Student: What surface of the target, the bacterial damage-inducible protein DinB, does this 89-residue minibinder cover?
Target: MNKQDILTLYKYNQWANAKILNKVLNVTQGQYLAPASFPHGGLQGTLVHALSAEWVWRKRWEGTSPTSLLKREEFPTCESLCTRWAEEEKQLMDFVDRLTDERLAGTFNYTNTSGKPFTRILWQAMAHVVNHGTQHRTEAAAMLTELSHSPGDIDLIYFLSETQ
Starting binder: SLEEKKEELERRAEELGKKKAEELLEEGIEVGFLINLSVFEEGDKYSLNARVYIAKKDKTDDKAAIEAVDKARDELMKAIKEEFRKIFN

Folding the sequences together gives this model.
């Protein structure tokens, strides 16, 4: 994937995140915090996990290997989550803007939060983050739909139809 | 310069957000808002990535107020895109 392909995926990722977060902003505080049976809990846990992945992978691409993830306790309200996510999205898009096709085809090294070392191809790790986001946005969309706050259609092809 | 144009867009976007919040308040709907803007080179021109959040401070399930806020968010996004086109044209 070249720089233009990655930019398209990250524009989508942020568009889809906004669709979800605009609906989460309408739920009650109790609904935001409520437990659920998804792998990372309810709305708060699921969305903090998705944000944490965006943050931790960006740090890895930039040469820093965090030893812990973002914790749900840092985000007691949806507004606090939206504020932090907007900051992360700005830094992600700045990173994408500085990319070259050569760098995307190359590799980077990191250690995971358990200290285990890895070498990955950059464009593949960047594509993984968007795919990972889709997985957890689907979980959030299911919970939001049960609360009568469905985000509607968040498919990649729908985004491409709106912007092309 | 590019930095001056980015700063001007941010100022105009914040003013537009404040105006939307005031209009909603006149309708009895108190909101907070957040605007995040990124400008990229895309080929030989610039493109905008804009994130706009508007949220009621009162989280009660008032469908009419939620619809008014959703409409205001869409209008604010459109207005910001128009200002981007004026500055970066």
């Amino acid at each position: 994937m070249n720089k233009q392909d990655i930019l398209t995926l990250y524009k989508y990722n942020q568009w889809a995140n906004a669709k979800i977060l605009n609906k989460v902003l309408n739920v009650t505080q109790g609904q935001y915090l409520a437990p659920a049976s998804f792998p990372h809990g309810g709305l708060q846990g699921t969305l903090v996990h998705a944000l944490s992945a965006e943050w931790v992978w960006r740090k890895r691409w930039e040469g820093t290997s965090p030893t812990s993830l973002l914790k749900r306790e840092e985000f007691p309200t949806c507004e606090s989550l939206c504020t932090r996510w907007a900051e992360e999205e700005k830094q992600l898009m700045d990173f994408v803007d500085r990319l070259t096709d050569e760098r995307l085809a190359g590799t980077f090294n990191y250690t995971n939060t358990s200290g285990k070392p890895f070498t990955r191809i950059l464009w593949q790790a960047m594509a993984h983050v968007v795919n990972h986001g889709t997985q957890h946005r689907t979980e959030a969309a299911a919970m939001l739909t049960e609360l009568s706050h469905s985000p509607g259609d968040i498919d990649l092809i729908y985004f491409l139809s709106e912007t092309q | 310069s590019l930095e001056e144009k980015k700063e001007e867009l941010e100022r105009r976007a914040e003013e537009l957000g404040k105006k939307k919040a005031e209009e909603l308040l006149e309708e009895g709907i108190e909101v907070g808002f957040l605007i995040n803007l990124s400008v990229f080179e895309e080929g030989d021109k610039y493109s905008l990535n804009a994130r706009v959040y508007i949220a009621k401070k009162d989280k009660t399930d008032d469908k009419a107020a939620i619809e008014a806020v959703d409409k205001a968010r869409d209008e604010l996004m459109k207005a910001i895109k128009e200002e981007f086109r004026k500055i970066f044209n």

Tutor: A mostly helical face, against which the binder lays two strands, a loop and a helix. All structures and outcomes here are computed predictions, with no experimental measurement behind them. We compare each mutant with the working design, the best binder so far.

Student: Verdict on V39->S with I54->N?

Tutor: Strongly detrimental, by prediction. No reliable binding pose emerges. Binder V39 has no steady target contact and I54 only grazes target N22, so contacts explain little. Polar replacements for these hydrophobic strand residues may unsettle the binder's fold.

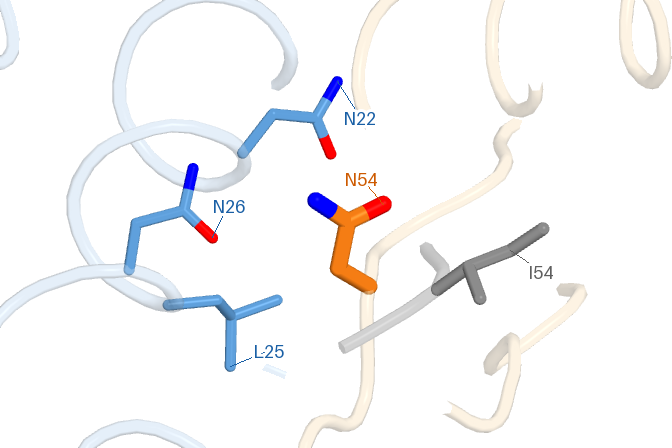
I54->N near target N22, L25 and N26, with the old side chain gray, the new one orange and target residues blue. These views use one predicted model apiece and draw its polar contacts as dashes; a bond that most other predictions lack is treated as absent in the text.

Student: Might F40->R with R73->K be expected to bind more poorly?

Tutor: Yes, poorer binding is expected. F40, on the first strand, rests against target M93 and D97. Arginine forms a salt bridge with D97 but leaves M93 and brings positive charge near target K11, while binder E42 and S47 lose hydrogen bonds. K73 still meets target N22, so I suspect position 40.

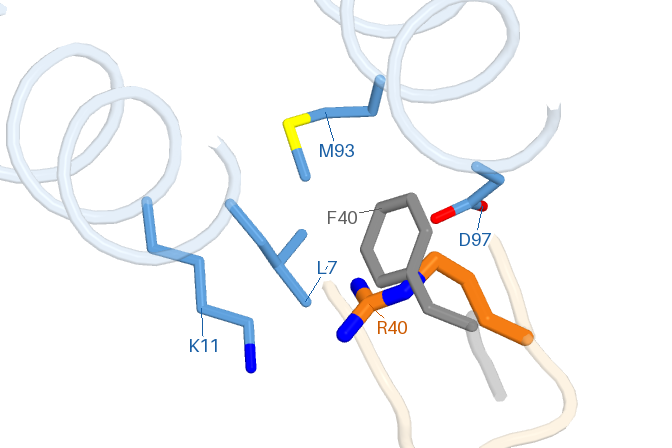
F40->R with target L7, K11, M93 and D97.

Student: What would you expect from E42->V with V52->R?

Tutor: Much weaker binding, likely, as the model finds no convincing pose. Binder E42 hydrogen-bonds to target Q4 and pairs with K11's charge, and valine can do neither. V52 hardly reaches the target, but arginine there could disturb the second strand. Either might be responsible.

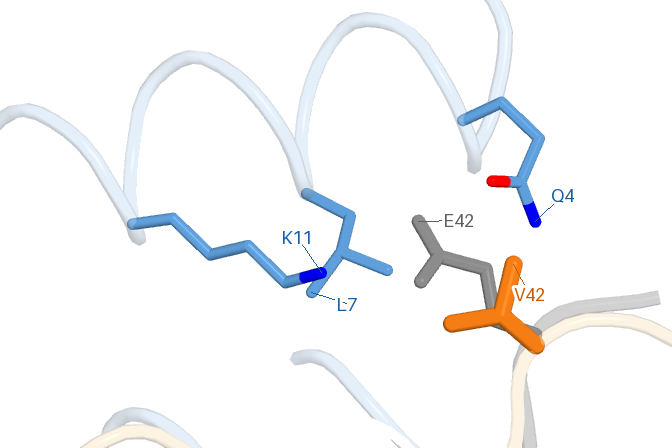
E42->V with target Q4, L7 and K11.

Student: Verdict on F40->K with Y53->I?

Tutor: Predicted to be severely detrimental, with no dependable pose. Two aromatic contacts go at once: F40's, and that of Y53, which spreads from the second strand over target A18, L21, N22, L25 and C82. Isoleucine probably cannot span that largely nonpolar patch.

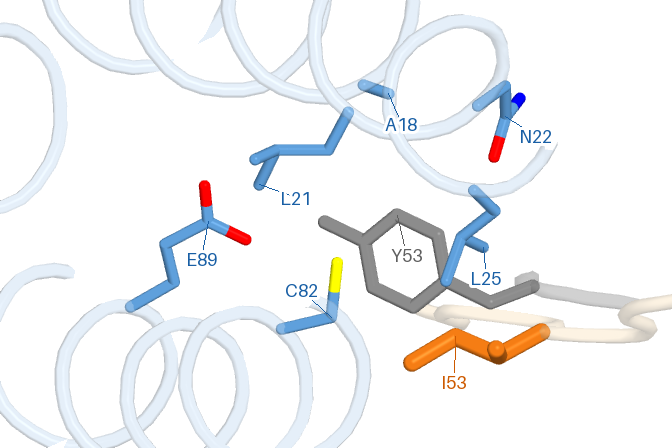
Y53->I with target A18, L21, N22, L25 and C82.

Student: Might E10->Q with F40->R bind more poorly?

Tutor: Yes, the prediction is poorer. Binder E10, in the first helix, merely brushes target K90, and glutamine makes no steady contact. R40 again trades target M93 for a salt bridge to D97 beside the like-charged K11. The repeat suggests that this bridge cannot replace the ring.

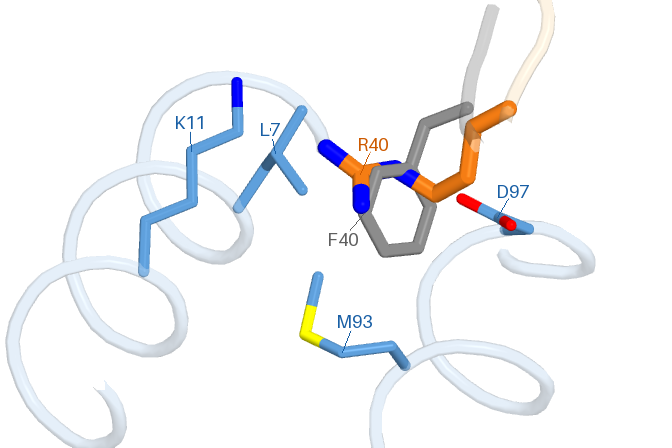
F40->R beside target L7, K11, M93 and D97.

Student: What should we expect from V52->F with K59->F?

Tutor: Far weaker binding, likely; no trustworthy pose appears. Binder K59, in the loop, donates a hydrogen bond to target L25's backbone and forms a salt bridge with E79. Phenylalanine offers neither, though a bulky ring at 52 could also hurt.

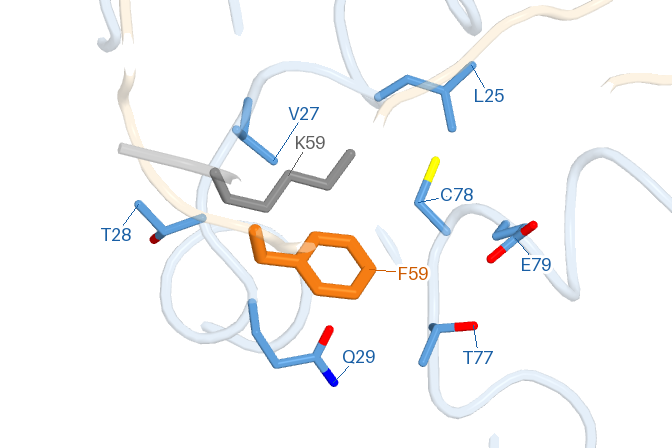
K59->F with target L25, V27, T28 and E79.

Student: Verdict on N49->K with K59->Y?

Tutor: Highly detrimental in the prediction, again without a credible pose. Binder N49, on the second strand, hydrogen-bonds to target Q14, and lysine might bring unwelcome charge near target K11. Tyrosine also removes the loop's positive charge. We cannot separate the effects.

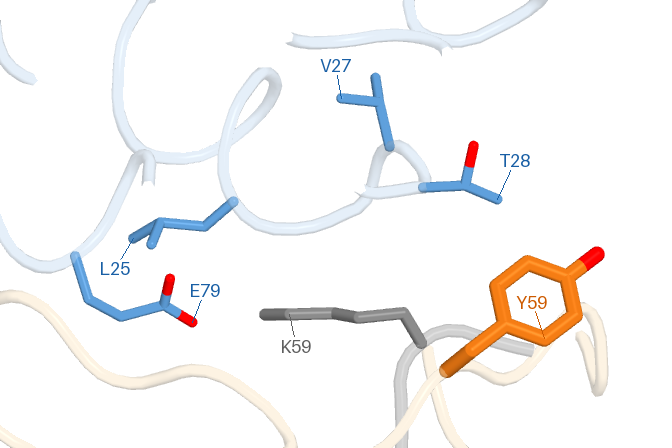
K59->Y, laid onto the earlier design's pose, with target L25, V27, T28 and E79.

Student: Might V52->I with A65->K bind more poorly?

Tutor: No, it should bind better, and it becomes the working design. Position 52 goes from grazing target N22 to hydrogen-bonding with it through the binder's backbone. Binder F40 gains contact with target K11 and R51 with W15, though R51 loses its salt bridge to E89. Position 65 makes no steady contact either way. Perhaps isoleucine, branched like valine, subtly reseats the strand, but neither change is isolated.

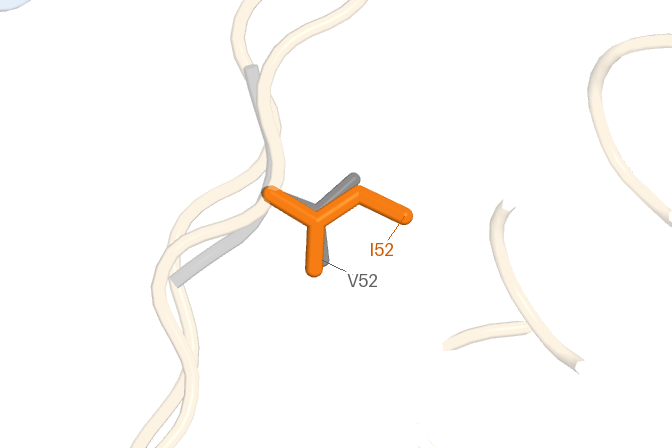
V52->I, with no target residue close enough to be drawn.

Student: What would you expect from F40->R with E42->S?

Tutor: Weaker binding, likely. F40 now covers target L7, K11, M93 and D97, and arginine keeps hold only of D97. Serine gives up E42's bonds to target Q4 and K11, so a positive charge arrives near K11 just as its negative partner leaves.

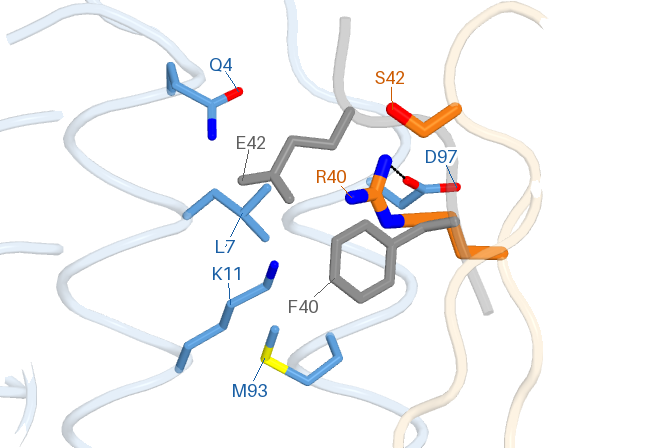
F40->R and E42->S with target Q4, L7, K11, M93 and D97.

Student: Verdict on S38->F with N49->F?

Tutor: Beneficial, by prediction, and both changes join the working design. Binder S38 hardly reaches target K90 and M93, whereas F38 lies against both and E89. F49 exchanges the hydrogen bond to target Q14 for packing against K11, Q14 and M93. Long polar side chains have nonpolar stems, which, with the methionine, plausibly make a good bed for rings. The credit belongs to the pair.

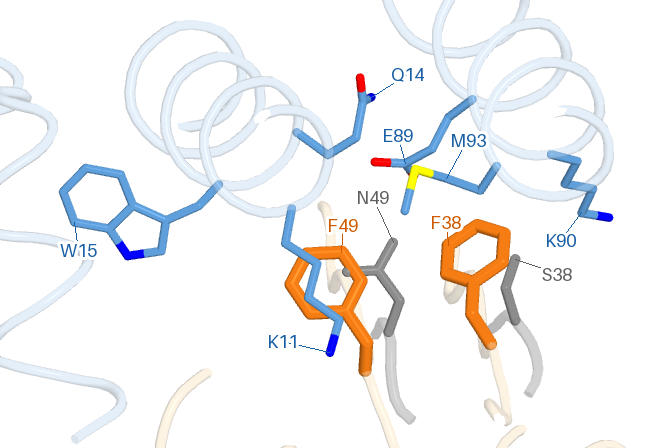
N49->F and S38->F with target K11, Q14, W15, E89, K90 and M93.

Student: Might K59->R with R73->N bind more poorly?

Tutor: Yes, poorer binding is expected. R59 keeps lysine's interactions and adds a hydrogen bond to target V27's backbone. On the second helix, however, N73 scarcely reaches target N22, which R73 both lies against and hydrogen-bonds. That loss may matter, but the contacts don't settle it.

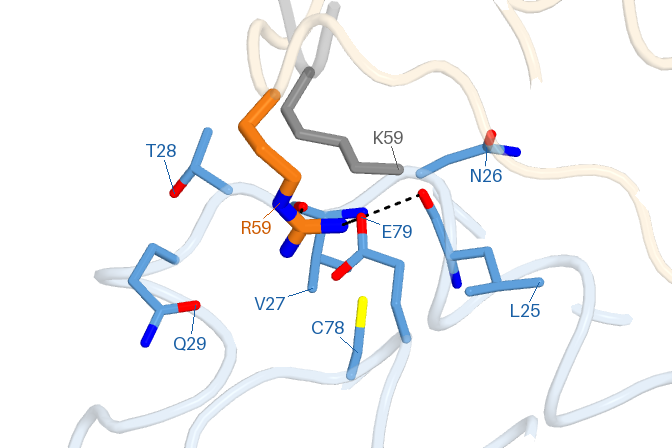
K59->R with target L25, V27 and E79.

Student: What would you expect from K59->S with I66->L?

Tutor: Much weaker binding, likely. Binder L66 sits against target N26 just as isoleucine does. Serine only skims target T28, apparently too short for L25's backbone or E79, which makes the loop the likelier cause.

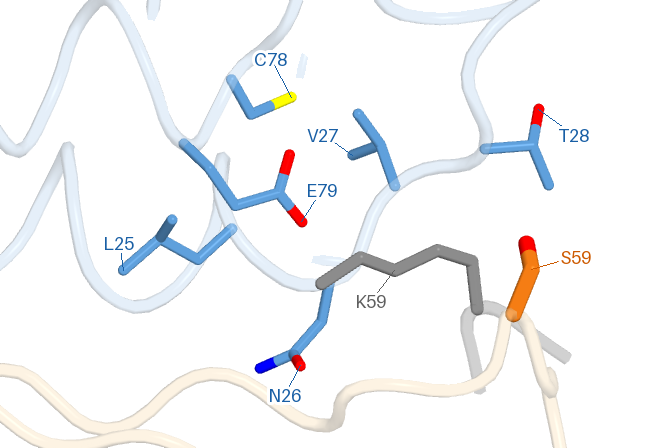
K59->S with target L25, V27, T28 and E79.

Student: Verdict on E42->L with A55->L?

Tutor: A large predicted loss. L42 forfeits the salt bridge to target K11. Binder A55, on the second strand, nestles against target L25, but leucine only brushes C82 and T83. The binder's second helix also loses contacts with target N22, K23 and N26, so the extra bulk may pry that end away.

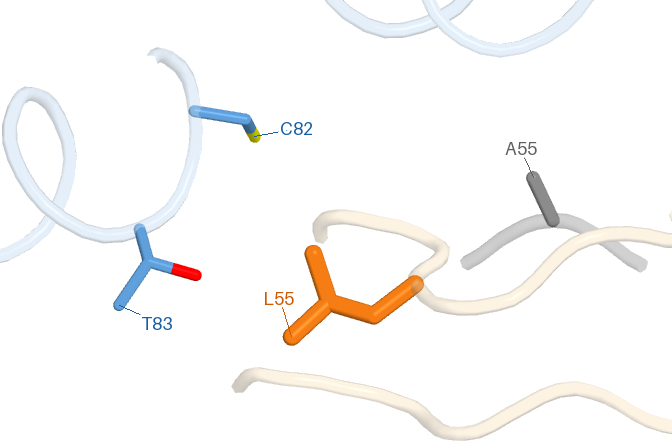
A55->L, with the old binder laid onto the new pose, near target C82 and T83.

Student: Might R51->L with I66->F bind more poorly?

Tutor: No, binding should be similar, so the working design stands. Binder R51 rests on target W15 and E89; leucine touches Q14 and E89, while binder F49 picks up W15. F66 keeps target N26 and adds H149. Position 51 seems not to need its charge, and the added contact brings no evident net gain.

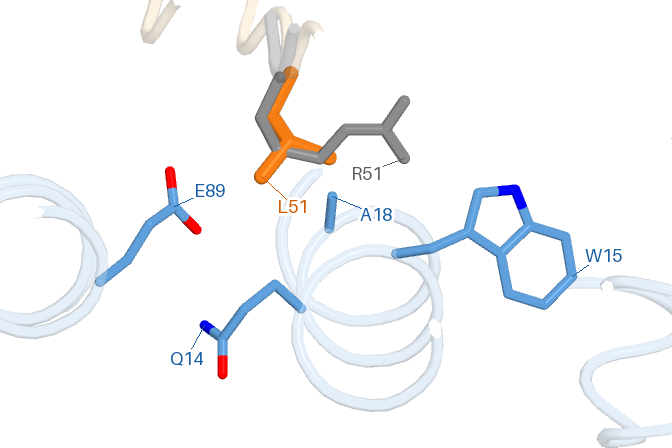
R51->L with target Q14, W15, A18 and E89.

Student: What would you expect from S47->A with K59->Y?

Tutor: Far weaker binding, likely. Binder S47 only grazes target K11, so alanine sacrifices little. Tyrosine loses the links to target L25 and E79, hardly touching even N26. The pose shifts, and binder I52's bond to target N22 disappears, suggesting that the loop helps position the whole binder.

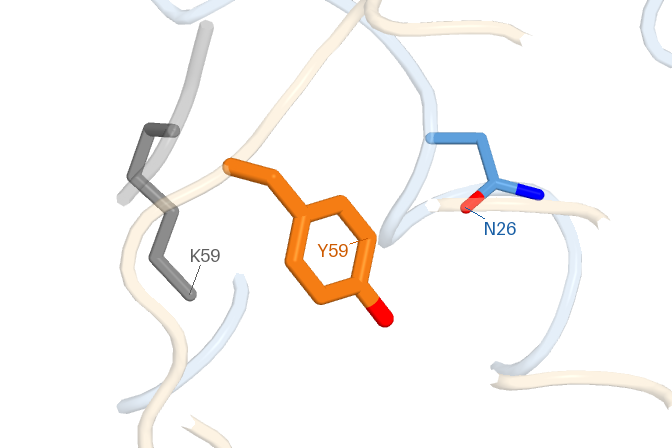
K59->Y, with the old binder laid onto the new pose, near target N26.

Student: Verdict on D70->A with R73->N?

Tutor: Neutral, by prediction, and not carried forward. Alanine removes the second helix's salt bridge to target K23, while N73 this time hydrogen-bonds to target N22. That bridge looks dispensable, and R73->N alone becomes a doubtful explanation for the setback alongside K59->R.

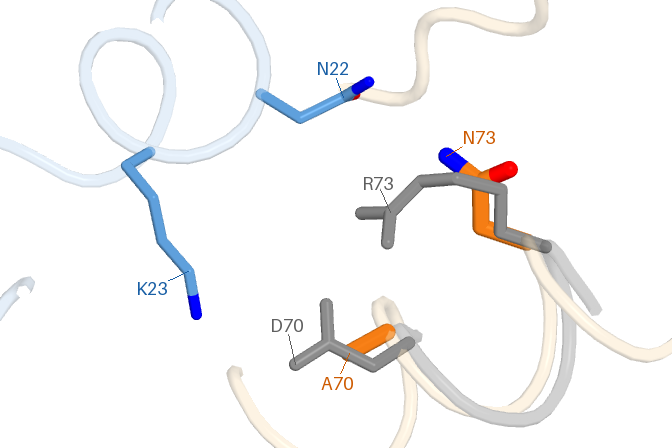
R73->N and D70->A with target N22 and K23.

Student: Might R51->T with K59->H bind more poorly?

Tutor: No, it should bind better, and both changes are kept. T51 lies against target Q14, A18 and E89 and hydrogen-bonds to E89, leaving W15 to binder F49. H59 hydrogen-bonds to the backbone of target L25 and V27, and to E79 in place of the salt bridge. Arginine reaches those partners too, so histidine's compact shape may matter, or threonine may supply the gain.

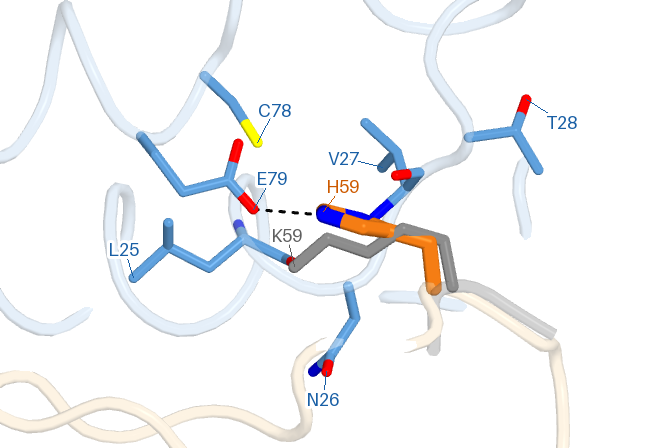
K59->H with target L25, V27 and E79.

Student: Which design comes out best?

Tutor: That one, carrying S38->F, N49->F, R51->T, V52->I, K59->H and A65->K. It is predicted to bind far better than the start, with a confidently modelled interface.
Final binder: SLEEKKEELERRAEELGKKKAEELLEEGIEVGFLINLFVFEEGDKYSLFATIYIAKKDHTDDKAKIEAVDKARDELMKAIKEEFRKIFN

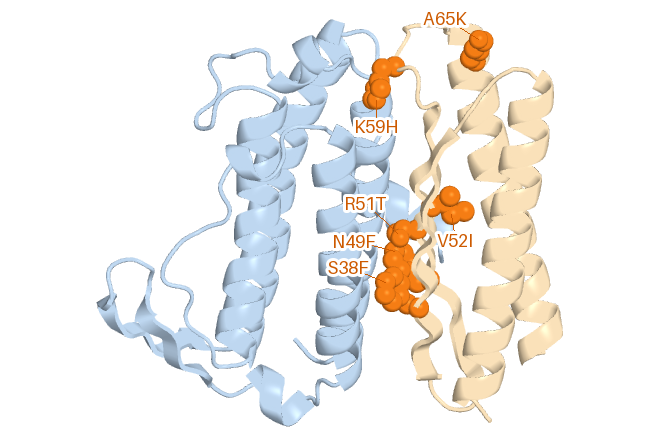
The final complex, with the target pale blue, the binder pale orange and side chains that differ from the start as orange spheres.

Student: So what does this target want from a binder?

Tutor: The predictions favor aromatic rings at binder positions 38, 40 and 49, covering target M93, W15 and the stems of K11 and K90, with Y53 over target A18, L21 and C82. Around them, they favor glutamate at 42 facing target K11, threonine at 51 bonding to target E89, isoleucine at 52 and a small residue at 55. Binder position 59 does best with histidine or lysine, donating hydrogen bonds to the target backbone at L25 and reaching E79. Positions 66, 70 and 73 appear more forgiving.

They disfavor positive charge at binder 40 or 49, arginine or phenylalanine at 52, bulk at 55, polar replacements at 39 and 54, and serine, phenylalanine or tyrosine at 59. Since the changes come in pairs, each preference is an inference, firmest where it recurs, as at 40 and 59.